A tryptophan on a loop, flanked by prolines, marks the binding site on this FeS assembly SUF system protein from Alphaproteobacteria. Aliphatic side chains lie beside it, and several acidic residues border the patch.

Target sequence: MDDRDQNTTGGLSEDLLTQASMGHPYGSFMPGPSAEEGMQAKAGEKLADGEEKADHEAMLDGLRTVYDPEIPVNIYDLGLIYECEMDEAGDVAVTMTLTAPACPVAGEMPGQVAQAVANVAGVGEVTVTLTWEPAWTPDRMSDDAKMALDYF

The starting design is a three-helix minibinder of 64 residues: PSEYEMKVMRLKAVGEEMKRFGPHAQENPEYLRLNREYMILMYYILEQQGKLPALKAAAKKKHQ

Computed backbone of the complex, before any changes:
Amino acid sequence: MDDRDQNTTGGLSEDLLTQASMGHPYGSFMPGPSAEEGMQAKAGEKLADGEEKADHEAMLDGLRTVYDPEIPVNIYDLGLIYECEMDEAGDVAVTMTLTAPACPVAGEMPGQVAQAVANVAGVGEVTVTLTWEPAWTPDRMSDDAKMALDYF
Amino acid sequence: PSEYEMKVMRLKAVGEEMKRFGPHAQENPEYLRLNREYMILMYYILEQQGKLPALKAAAKKKHQ
Repeated sequence: MDDRDQNTTGGLSEDLLTQASMGHPYGSFMPGPSAEEGMQAKAGEKLADGEEKADHEAMLDGLRTVYDPEIPVNIYDLGLIYECEMDEAGDVAVTMTLTAPACPVAGEMPGQVAQAVANVAGVGEVTVTLTWEPAWTPDRMSDDAKMALDYF
Repeated sequence: PSEYEMKVMRLKAVGEEMKRFGPHAQENPEYLRLNREYMILMYYILEQQGKLPALKAAAKKKHQ
């Protein structure tokens, strides 16, 4: 007796059947935003000339408003933000990863991050890029997150 | 050791194992299994410490 076909077969569920059917109203049934390496999400508008740029801490505070869908800890403290840099014009590039690539809402996270950073006063256009390399490890968590887990 | 202490020790051991994977870890079933276990343990530990209610309460205050 084989258990292979008890509830789901490998072809049924997970490996993103295709991305060919964009624009469907059933986002979870048909993948909308793909959680593929290098996918990008954008938000915000360029700063007006003379508008003051946000400082780095303000951008980090924006990132701290976004929470992981499985663990109610913000994505910055989880170490999911690999890079976050603002250029001379106030436009921001974020590179991030996710903890659960199979999660149905995982592909929406880069868009949520882009919007959260763009909502910070003094931030221009935001581009968030998803990467799977390097793979996330717990070493990337902030000291505050590690202390909360009795990591010592 | 208590059950809580055993889970903290397990969390640390799982985290160390996850560091041994190199490129393409997200395609490796063993990494994915360890990652999932790590998240489950993390949630348990945060819940036992009362950190989950505090985090949710702070979020509600922010939305006022």

All structures here are computed, and every binding outcome is a prediction drawn from the modelled interface, with nothing measured. Substitutions always refer to the binder, and each round applies them to the best design so far, the incumbent.

## Round 1: P23Y, Y31L, K62T

Binder Tyr31, on helix 2, rests against target Ala135 and hydrogen-bonds to the Trp136 backbone. In the binder's loops, Pro23 grazes target Glu133 and Lys62 has no lasting partner. Relative to the incumbent, this variant is predicted to bind far worse. It cannot be placed reliably, and the starting design stays. Losing the Tyr31 hydrogen bond is a plausible cause, though the three substitutions cannot be separated.

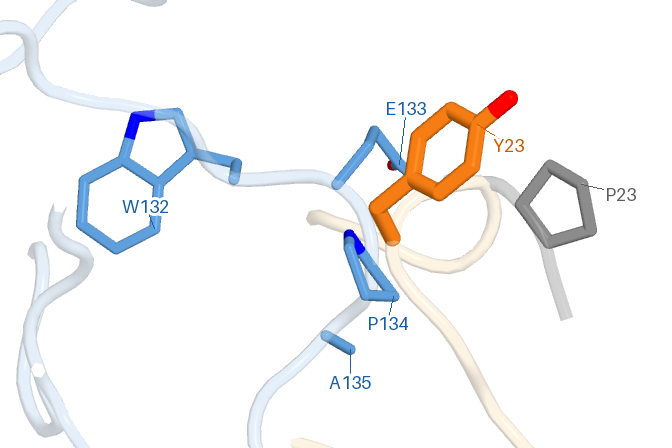
P23Y, with the variant overlaid on the earlier pose, shows the old side chain in gray, the new in orange and target Trp132 to Ala135 in blue. Only one of the repeated predictions is pictured each time, with dashes for its possible hydrogen bonds; the text follows the consensus of the predictions, so the two can differ.

## Round 2: M39A

Binder Met39, midway along helix 2, lies against target Ile71, Thr99 and Trp136. Predicted affinity following M39A decreases sharply from that of the incumbent. No dependable bound arrangement emerges. This lone substitution suggests that the site needs methionine's long nonpolar side chain, which spans three target segments that a methyl group could hardly bridge.

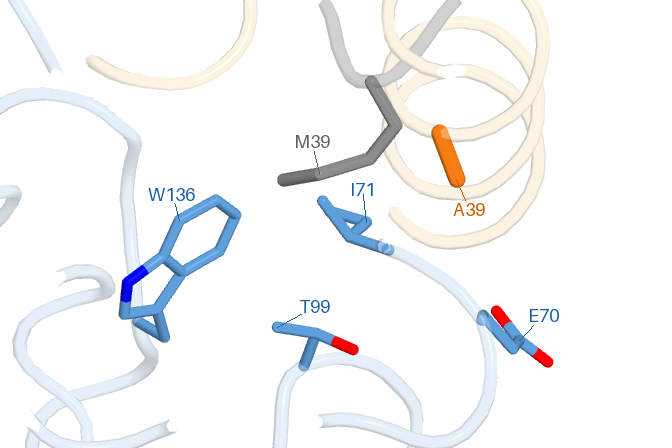
M39A is shown with target Glu70, Ile71, Thr99 and Trp136.

## Round 3: Y31F, N35F

Binder Tyr31 bonds to the target Trp136 backbone, while Asn35, one turn along, brushes target Thr99 and Trp136. What this pair does to predicted binding is weaken it greatly. The complex is too uncertain to read. Phenylalanine keeps the ring at 31 but lacks the bonding hydroxyl, and a new ring at 35 may crowd the interface; either could be responsible.

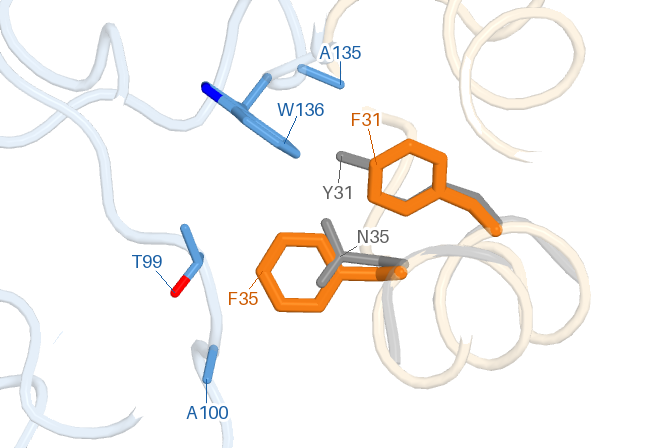
Y31F and N35F are overlaid on the earlier pose, beside target Thr99, Ala100, Ala135 and Trp136.

## Round 4: K12R, Q26H

Binder Lys12, on helix 1, leans on target Tyr151 and hydrogen-bonds to its backbone; loop residue Gln26 meets target Pro101 and Trp132. Relative to the incumbent, the variant is predicted to bind better, and both substitutions carry forward. Arg12 forms a salt bridge with target Asp150 and bonds to its backbone, while His26 sits against target Trp132. Arginine's several hydrogen-bond donors may suit this acidic edge, but His26 could share the credit.

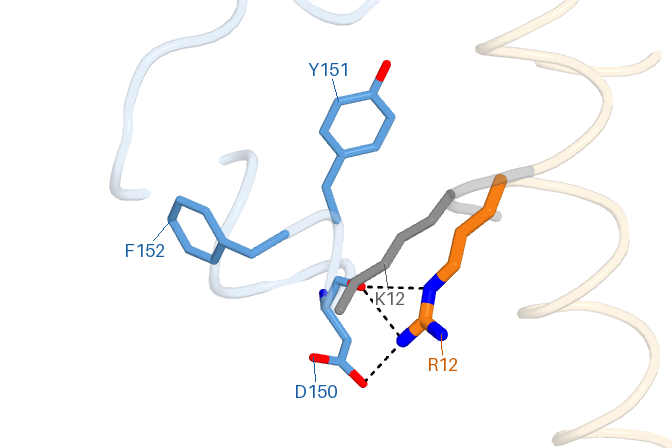
K12R is shown with target Asp150, Tyr151 and Phe152.

## Round 5: R36V, L46R, K62L

On binder helix 2, Arg36 has no regular partner and Leu46 touches target Leu149; binder Lys62 skims target Thr65. Following these substitutions, computed affinity falls far below the incumbent's. The binder finds no convincing position. The likeliest explanation is that L46R puts a charge against a hydrophobic surface, although it is not tested alone.

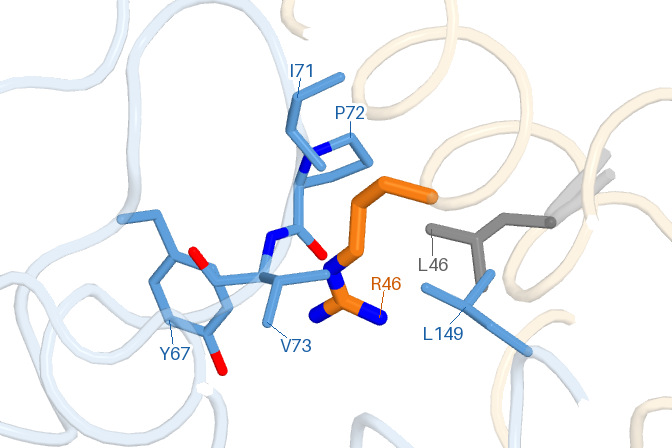
L46R is overlaid on the earlier pose, near target Tyr67, Ile71, Pro72, Val73 and Leu149.

## Round 6: L32Y, Y43L, L46A

Along binder helix 2, Leu32 contacts target Pro101, Tyr43 covers target Ile71 and Pro72, and Leu46 meets target Leu149. The expected effect on binding is to weaken it severely. No trustworthy contacts can be assigned. Shrinking two neighboring side chains may remove too much nonpolar surface, or Tyr32 may fit poorly. As in round 5, Leu46 is among the residues replaced.

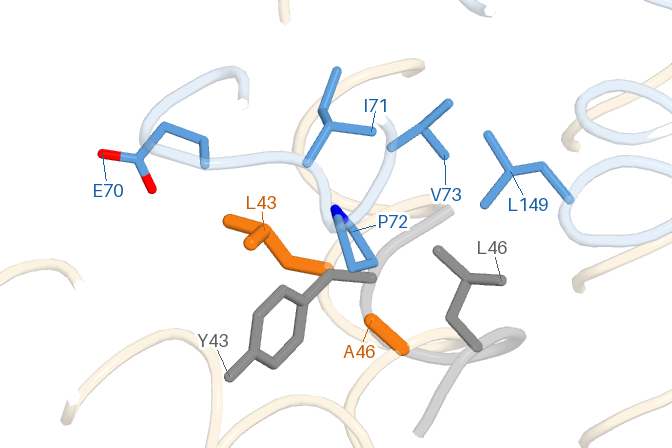
Y43L and L46A are shown with target Glu70 to Val73 and Leu149.

## Round 7: Y38F, Y43L, K62R

Binder Tyr38, on helix 2, nestles among target Trp136, Pro138 and Met141. Binder Tyr43 covers target Ile71 and Pro72, and Lys62 just reaches target Thr65. Relative to the incumbent, this variant is expected to bind better, and all three substitutions are kept.

Phe38 retains its neighbors and adds target Tyr151, which binder Arg12 now also touches. Leu43 holds target Ile71, and Arg62 lies on target Tyr67. The largely nonpolar surroundings of position 38 may prefer a ring without a hydroxyl. Y43L is evidently tolerated here, which shifts suspicion in round 6 toward L32Y, L46A or the combination.

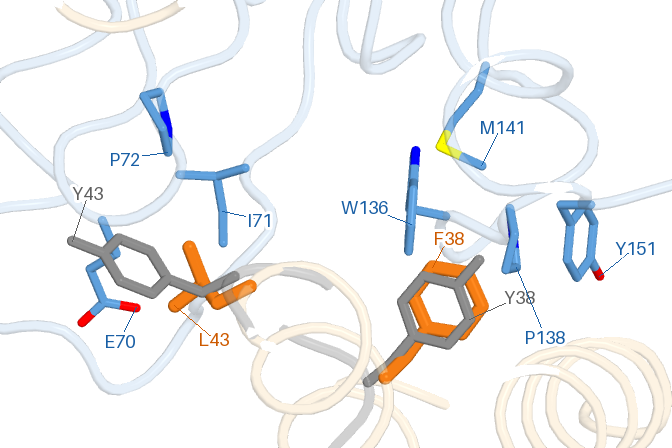
Y38F and Y43L are shown with target Ile71, Pro72, Trp136, Pro138, Met141 and Tyr151.

## Round 8: A59D, R62G

Binder Ala59, on helix 3, and Arg62, just beyond it, both touch target Tyr67. Predicted affinity following the pair is roughly maintained, and the incumbent stays. Neither new residue holds a contact, and binder Lys56 leaves target Pro72. These contacts near the binder's tail therefore seem to contribute little.

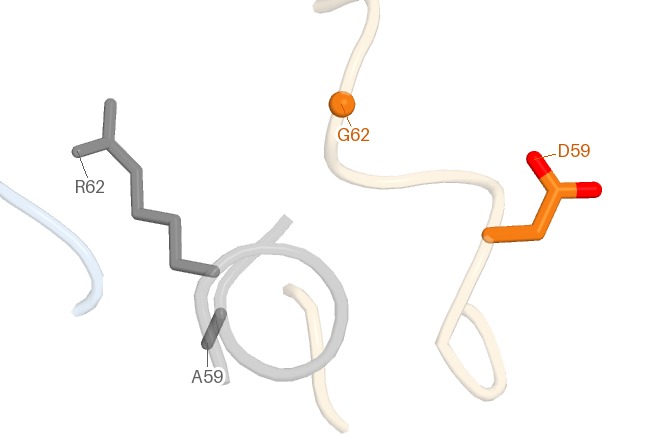
A59D and R62G are shown with the old binder overlaid on the new pose and no target residue near enough to draw.

## Round 9: A59R, R62K

The same two binder residues, both resting on target Tyr67, now take different basic side chains. What this does to modelled binding is leave it about as is, so neither substitution is adopted. Arg59 and Lys62 find no steady partners, and binder Arg12 slips off target Tyr151. The tail appears fairly indifferent to charge.

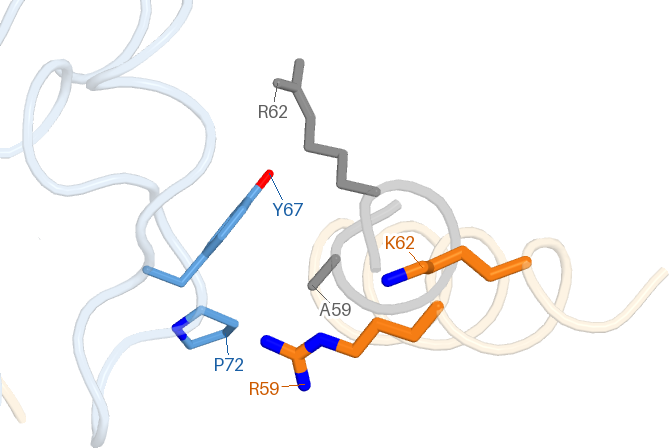
A59R and R62K are shown near target Tyr67 and Pro72, with the old binder overlaid on the new pose.

## Round 10: R12W, M42R

Binder Arg12 bonds to the target Asp150 backbone and leans on Tyr151. Binder Met42, on helix 2, reaches among target Ile71, Leu78 and Leu149. Relative to the incumbent, this variant is predicted to bind far worse. Its placement is unresolved. Burying arginine among three aliphatic residues should be costly, and tryptophan at 12 also gives up a charge suited to the acidic edge.

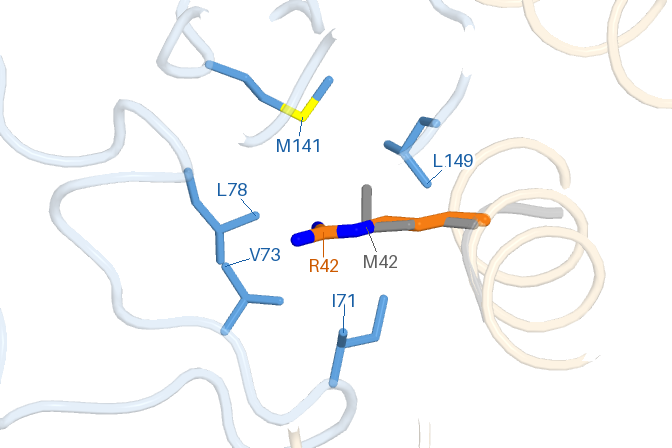
M42R is shown with target Ile71, Val73, Leu78, Met141 and Leu149.

## Round 11: Y4L, K19E, Y31H

On binder helix 1, Tyr4 grazes target Asp150, and Lys19 lies along target Thr137 and forms a salt bridge with Asp139. Binder Tyr31 holds the target Trp136 backbone. With the incumbent as reference, expected affinity decreases steeply.

Leu4 loses contact, Glu19 brings a negative charge close to target Asp139, and His31 only skims target Ala135 and Trp136. Binder Gln49, Ala59 and Arg62 also lose contacts, though Leu11 gains target Leu149. Charge repulsion and the missing hydrogen bond at 31 are both likely contributors.

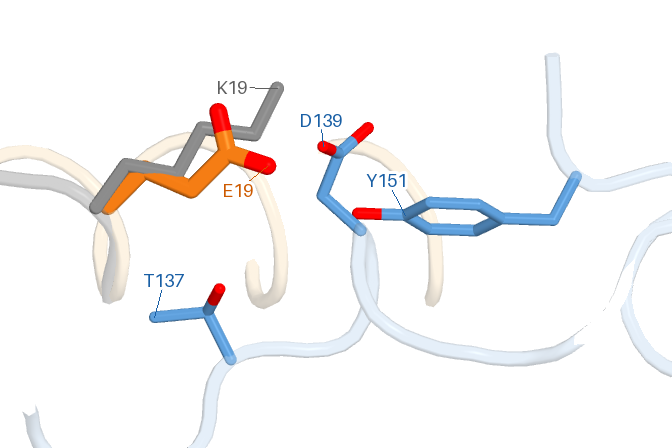
K19E is shown with target Thr137, Asp139 and Tyr151.

## Round 12: H24E, F38Y

Binder His24, in a loop, bonds through its backbone to target Glu133; Phe38 contacts target Trp136, Pro138, Met141 and Tyr151. What the pair does to predicted binding is weaken it. Glu24 preserves the backbone bond, but Tyr38 and binder Leu11 both lose target Tyr151. This agrees with round 7 in suggesting a preference for phenylalanine, although an acid placed near target Glu133 may also cost something.

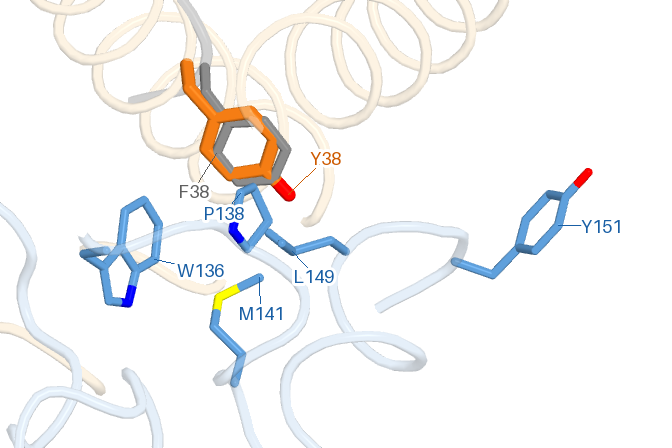
F38Y is shown with target Trp136, Pro138, Met141, Leu149 and Tyr151.

## Round 13: M18S, L43A

Binder Met18, on helix 1, covers target Trp136 and Pro138, and Leu43 meets target Ile71. Relative to the incumbent, the variant is expected to bind worse. Ser18 scarcely reaches target Pro138, and Ala43 only brushes target Ile71 and Pro72. Binder Asn35 gains target Trp136, while Arg12 and Arg62 lose packing contacts. Both shortened side chains plausibly leave hydrophobic surface uncovered.

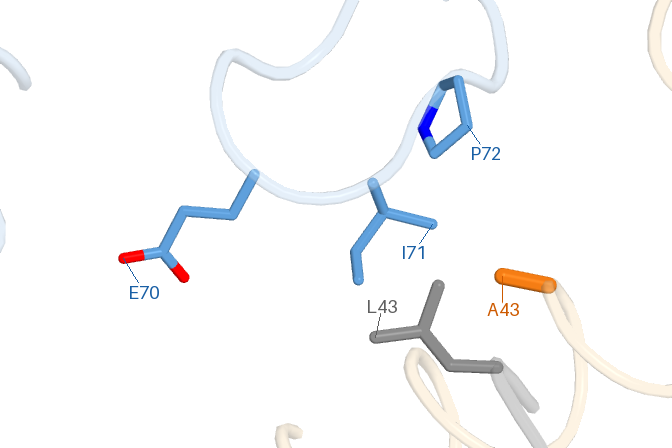
L43A is shown with target Glu70, Ile71 and Pro72.

## Round 14: Q49S

Binder Gln49, at the end of helix 2, hydrogen-bonds to the backbone of target Ala148. Predicted affinity following Q49S increases, and this variant becomes the incumbent.

Ser49 itself hardly touches that alanine. Elsewhere, binder Lys51 gains a salt bridge with target Asp150 and Leu55 settles on target Val73 and Asp144, while binder Ala59 and Arg62 leave target Tyr67. The smaller side chain may let helix 3 reseat, trading one hydrogen bond for more useful packing and charge pairing.

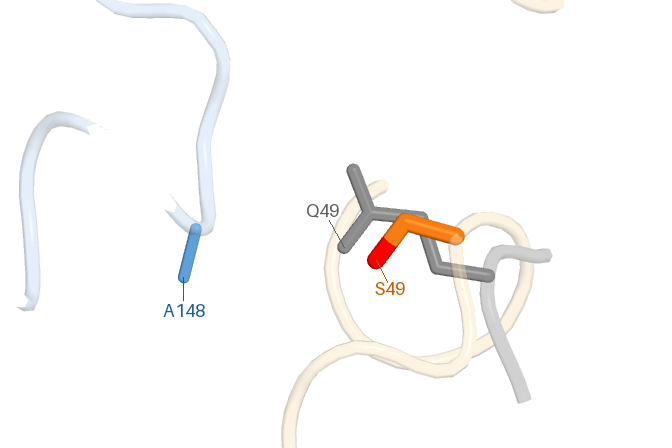
Q49S is shown beside target Ala148.

## Round 15: Y4V, L11H

On binder helix 1, Tyr4 now hydrogen-bonds to target Asp150, and Leu11 rests on target Tyr151. The computed effect of the pair is to weaken binding. Val4 has no partner, and His11 contacts target Leu149 instead. The salt bridge to target Asp150 passes from binder Lys51 to Arg12. The cost may come from the lost hydroxyl, a polar ring on nonpolar surface, or both.

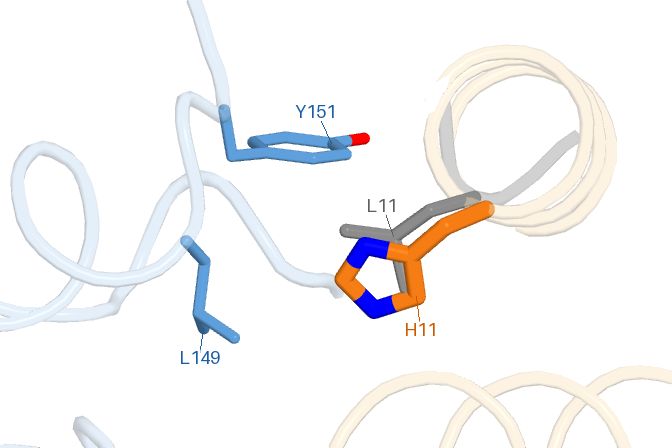
L11H is shown with target Leu149 and Tyr151.

## Round 16: Y31S, K51T, R62F

Binder Tyr31 engages target Ala135 and Trp136. Lys51, on helix 3, touches target Ala148 and pairs with Asp150, and binder Arg62 lies against target Arg64. Relative to the incumbent, this variant is predicted to bind far worse.

Ser31 and Phe62 hold no contacts, and Thr51 keeps target Ala148 without the salt bridge. Binder Leu55 loses target Ala145 and Ala148. New salt bridges from binder Arg12 and Arg36 to target Asp150 and Glu70, respectively, apparently cannot compensate. Removing Tyr31 is again a suspect, along with the lost charge at 51.

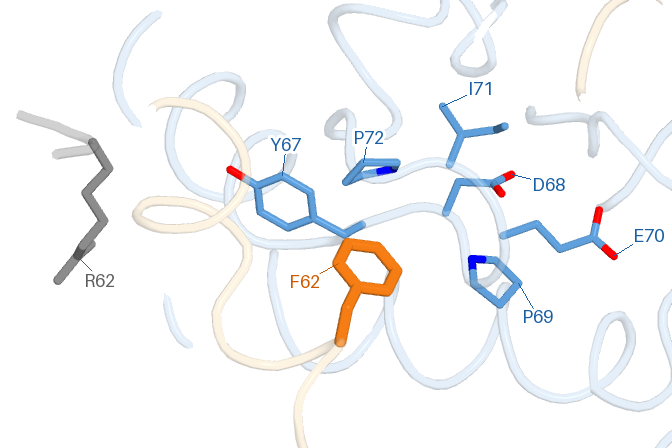
R62F is shown with target Tyr67 to Pro72, with the old binder overlaid on the new pose.

## Round 17: G15P, A25E, R62M

Binder Gly15, within helix 1, grazes target Pro138 and Tyr151. In the binder's loops, Ala25 skims target Glu133 and Ala135, and Arg62 touches target Arg64. Modelled affinity following these substitutions drops far below the incumbent's.

Pro15 presses on both of glycine's neighbors, Glu25 has no steady partner, and Met62 keeps target Arg64. Binder Arg12 and Pro23 gain contacts, but Met18 loses target Trp136, and Lys19 loses target Thr137 and the Asp139 salt bridge. Proline may distort helix 1 and displace its next turn, though Glu25 could also matter.

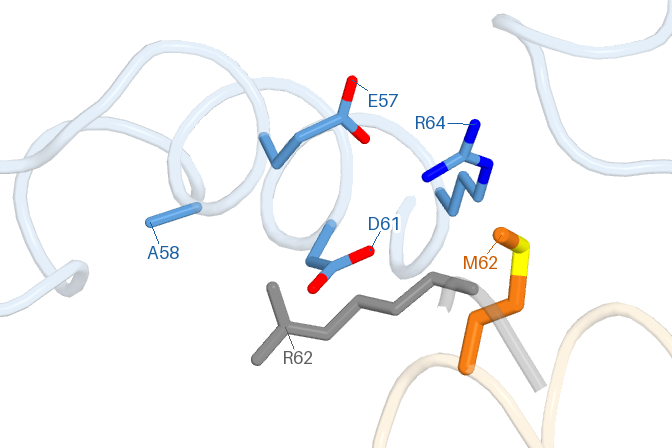
R62M is shown with target Glu57, Ala58, Asp61 and Arg64.

## Round 18: E16D

Binder Glu16, on helix 1, makes only glancing contact with target Tyr151. What E16D does to predicted binding is leave it essentially as is, and the incumbent stays. Asp16 makes the same marginal contact, so shortening this peripheral acid probably disturbs little.

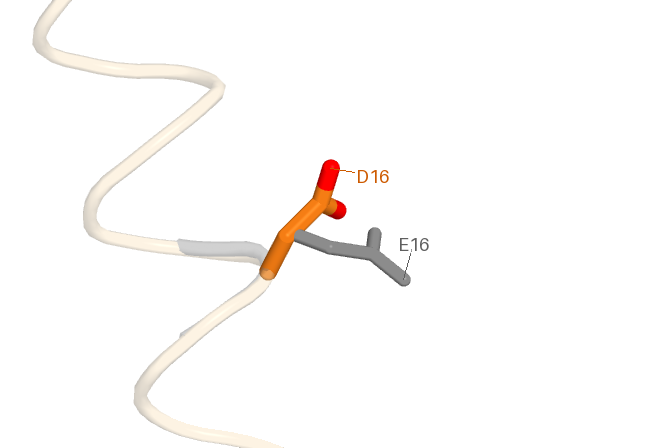
E16D is shown with no target residue close enough to draw.

## Round 19: M42F, A58H

Binder Met42 sits among target Ile71, Leu78 and Leu149, while Ala58, on helix 3, brushes target Asp144. Relative to the incumbent, the variant is predicted to bind worse. Phe42 adds target Val73 and Met141, and His58 rests on target Asp144. Binder Leu11 and Arg12 gain contacts too, but Lys51 loses its salt bridge and Leu55 leaves target Ala148. Either bulkier residue may unseat helix 3; the added contacts alone do not explain the result.

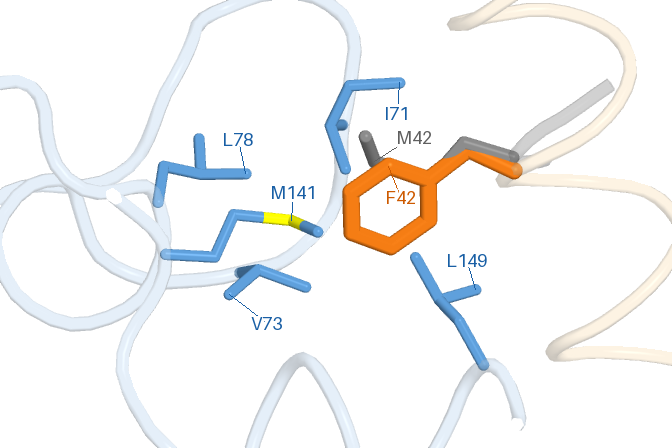
M42F is shown with target Ile71, Val73, Leu78, Met141 and Leu149.

## The final design

The best design is the incumbent from round 14, which carries K12R, Q26H, Y38F, Y43L, Q49S and K62R and is predicted to bind far better than the start.

Final sequence: PSEYEMKVMRLRAVGEEMKRFGPHAHENPEYLRLNREFMILMLYILEQSGKLPALKAAAKKRHQ

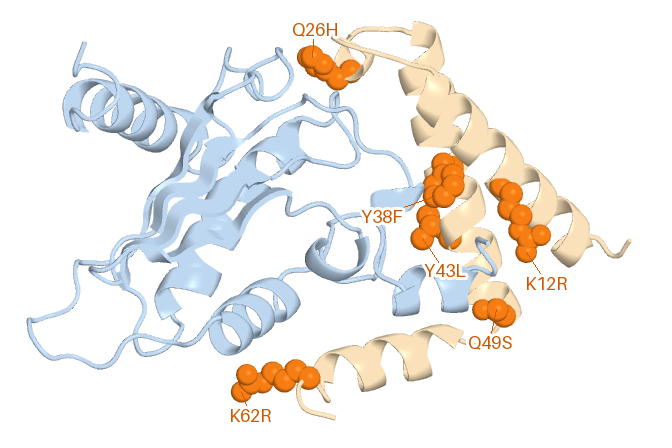
The final complex shows the target in pale blue and the binder in pale orange, with side chains that differ from the start as orange spheres.

## What the target wants

The predictions favor a nonpolar face on binder helix 2, spread over target Ile71, Trp136 and Leu149. Binder Met39 has the most direct support. Combined substitutions also point to phenylalanine at 38, flexible methionine at 42 and leucines at 43 and 46, helped by Leu11 and Met18 on helix 1.

Around this core, they favor binder Tyr31 bonding to the target Trp136 backbone: every variant lacking it is predicted to bind far worse, though none changes it alone. The acidic border appears to suit binder Lys19 opposite target Asp139, and binder Tyr4, Arg12 and Lys51 around target Asp150. A small serine at 49 is preferred to glutamine, perhaps because helix 3 then sits better, while binder positions 16, 59 and 62 seem to allow some variation.

The predictions argue against shrinking or charging the core side chains, placing acids opposite the target's acids, putting proline inside helix 1, and adding bulk merely to make more contacts.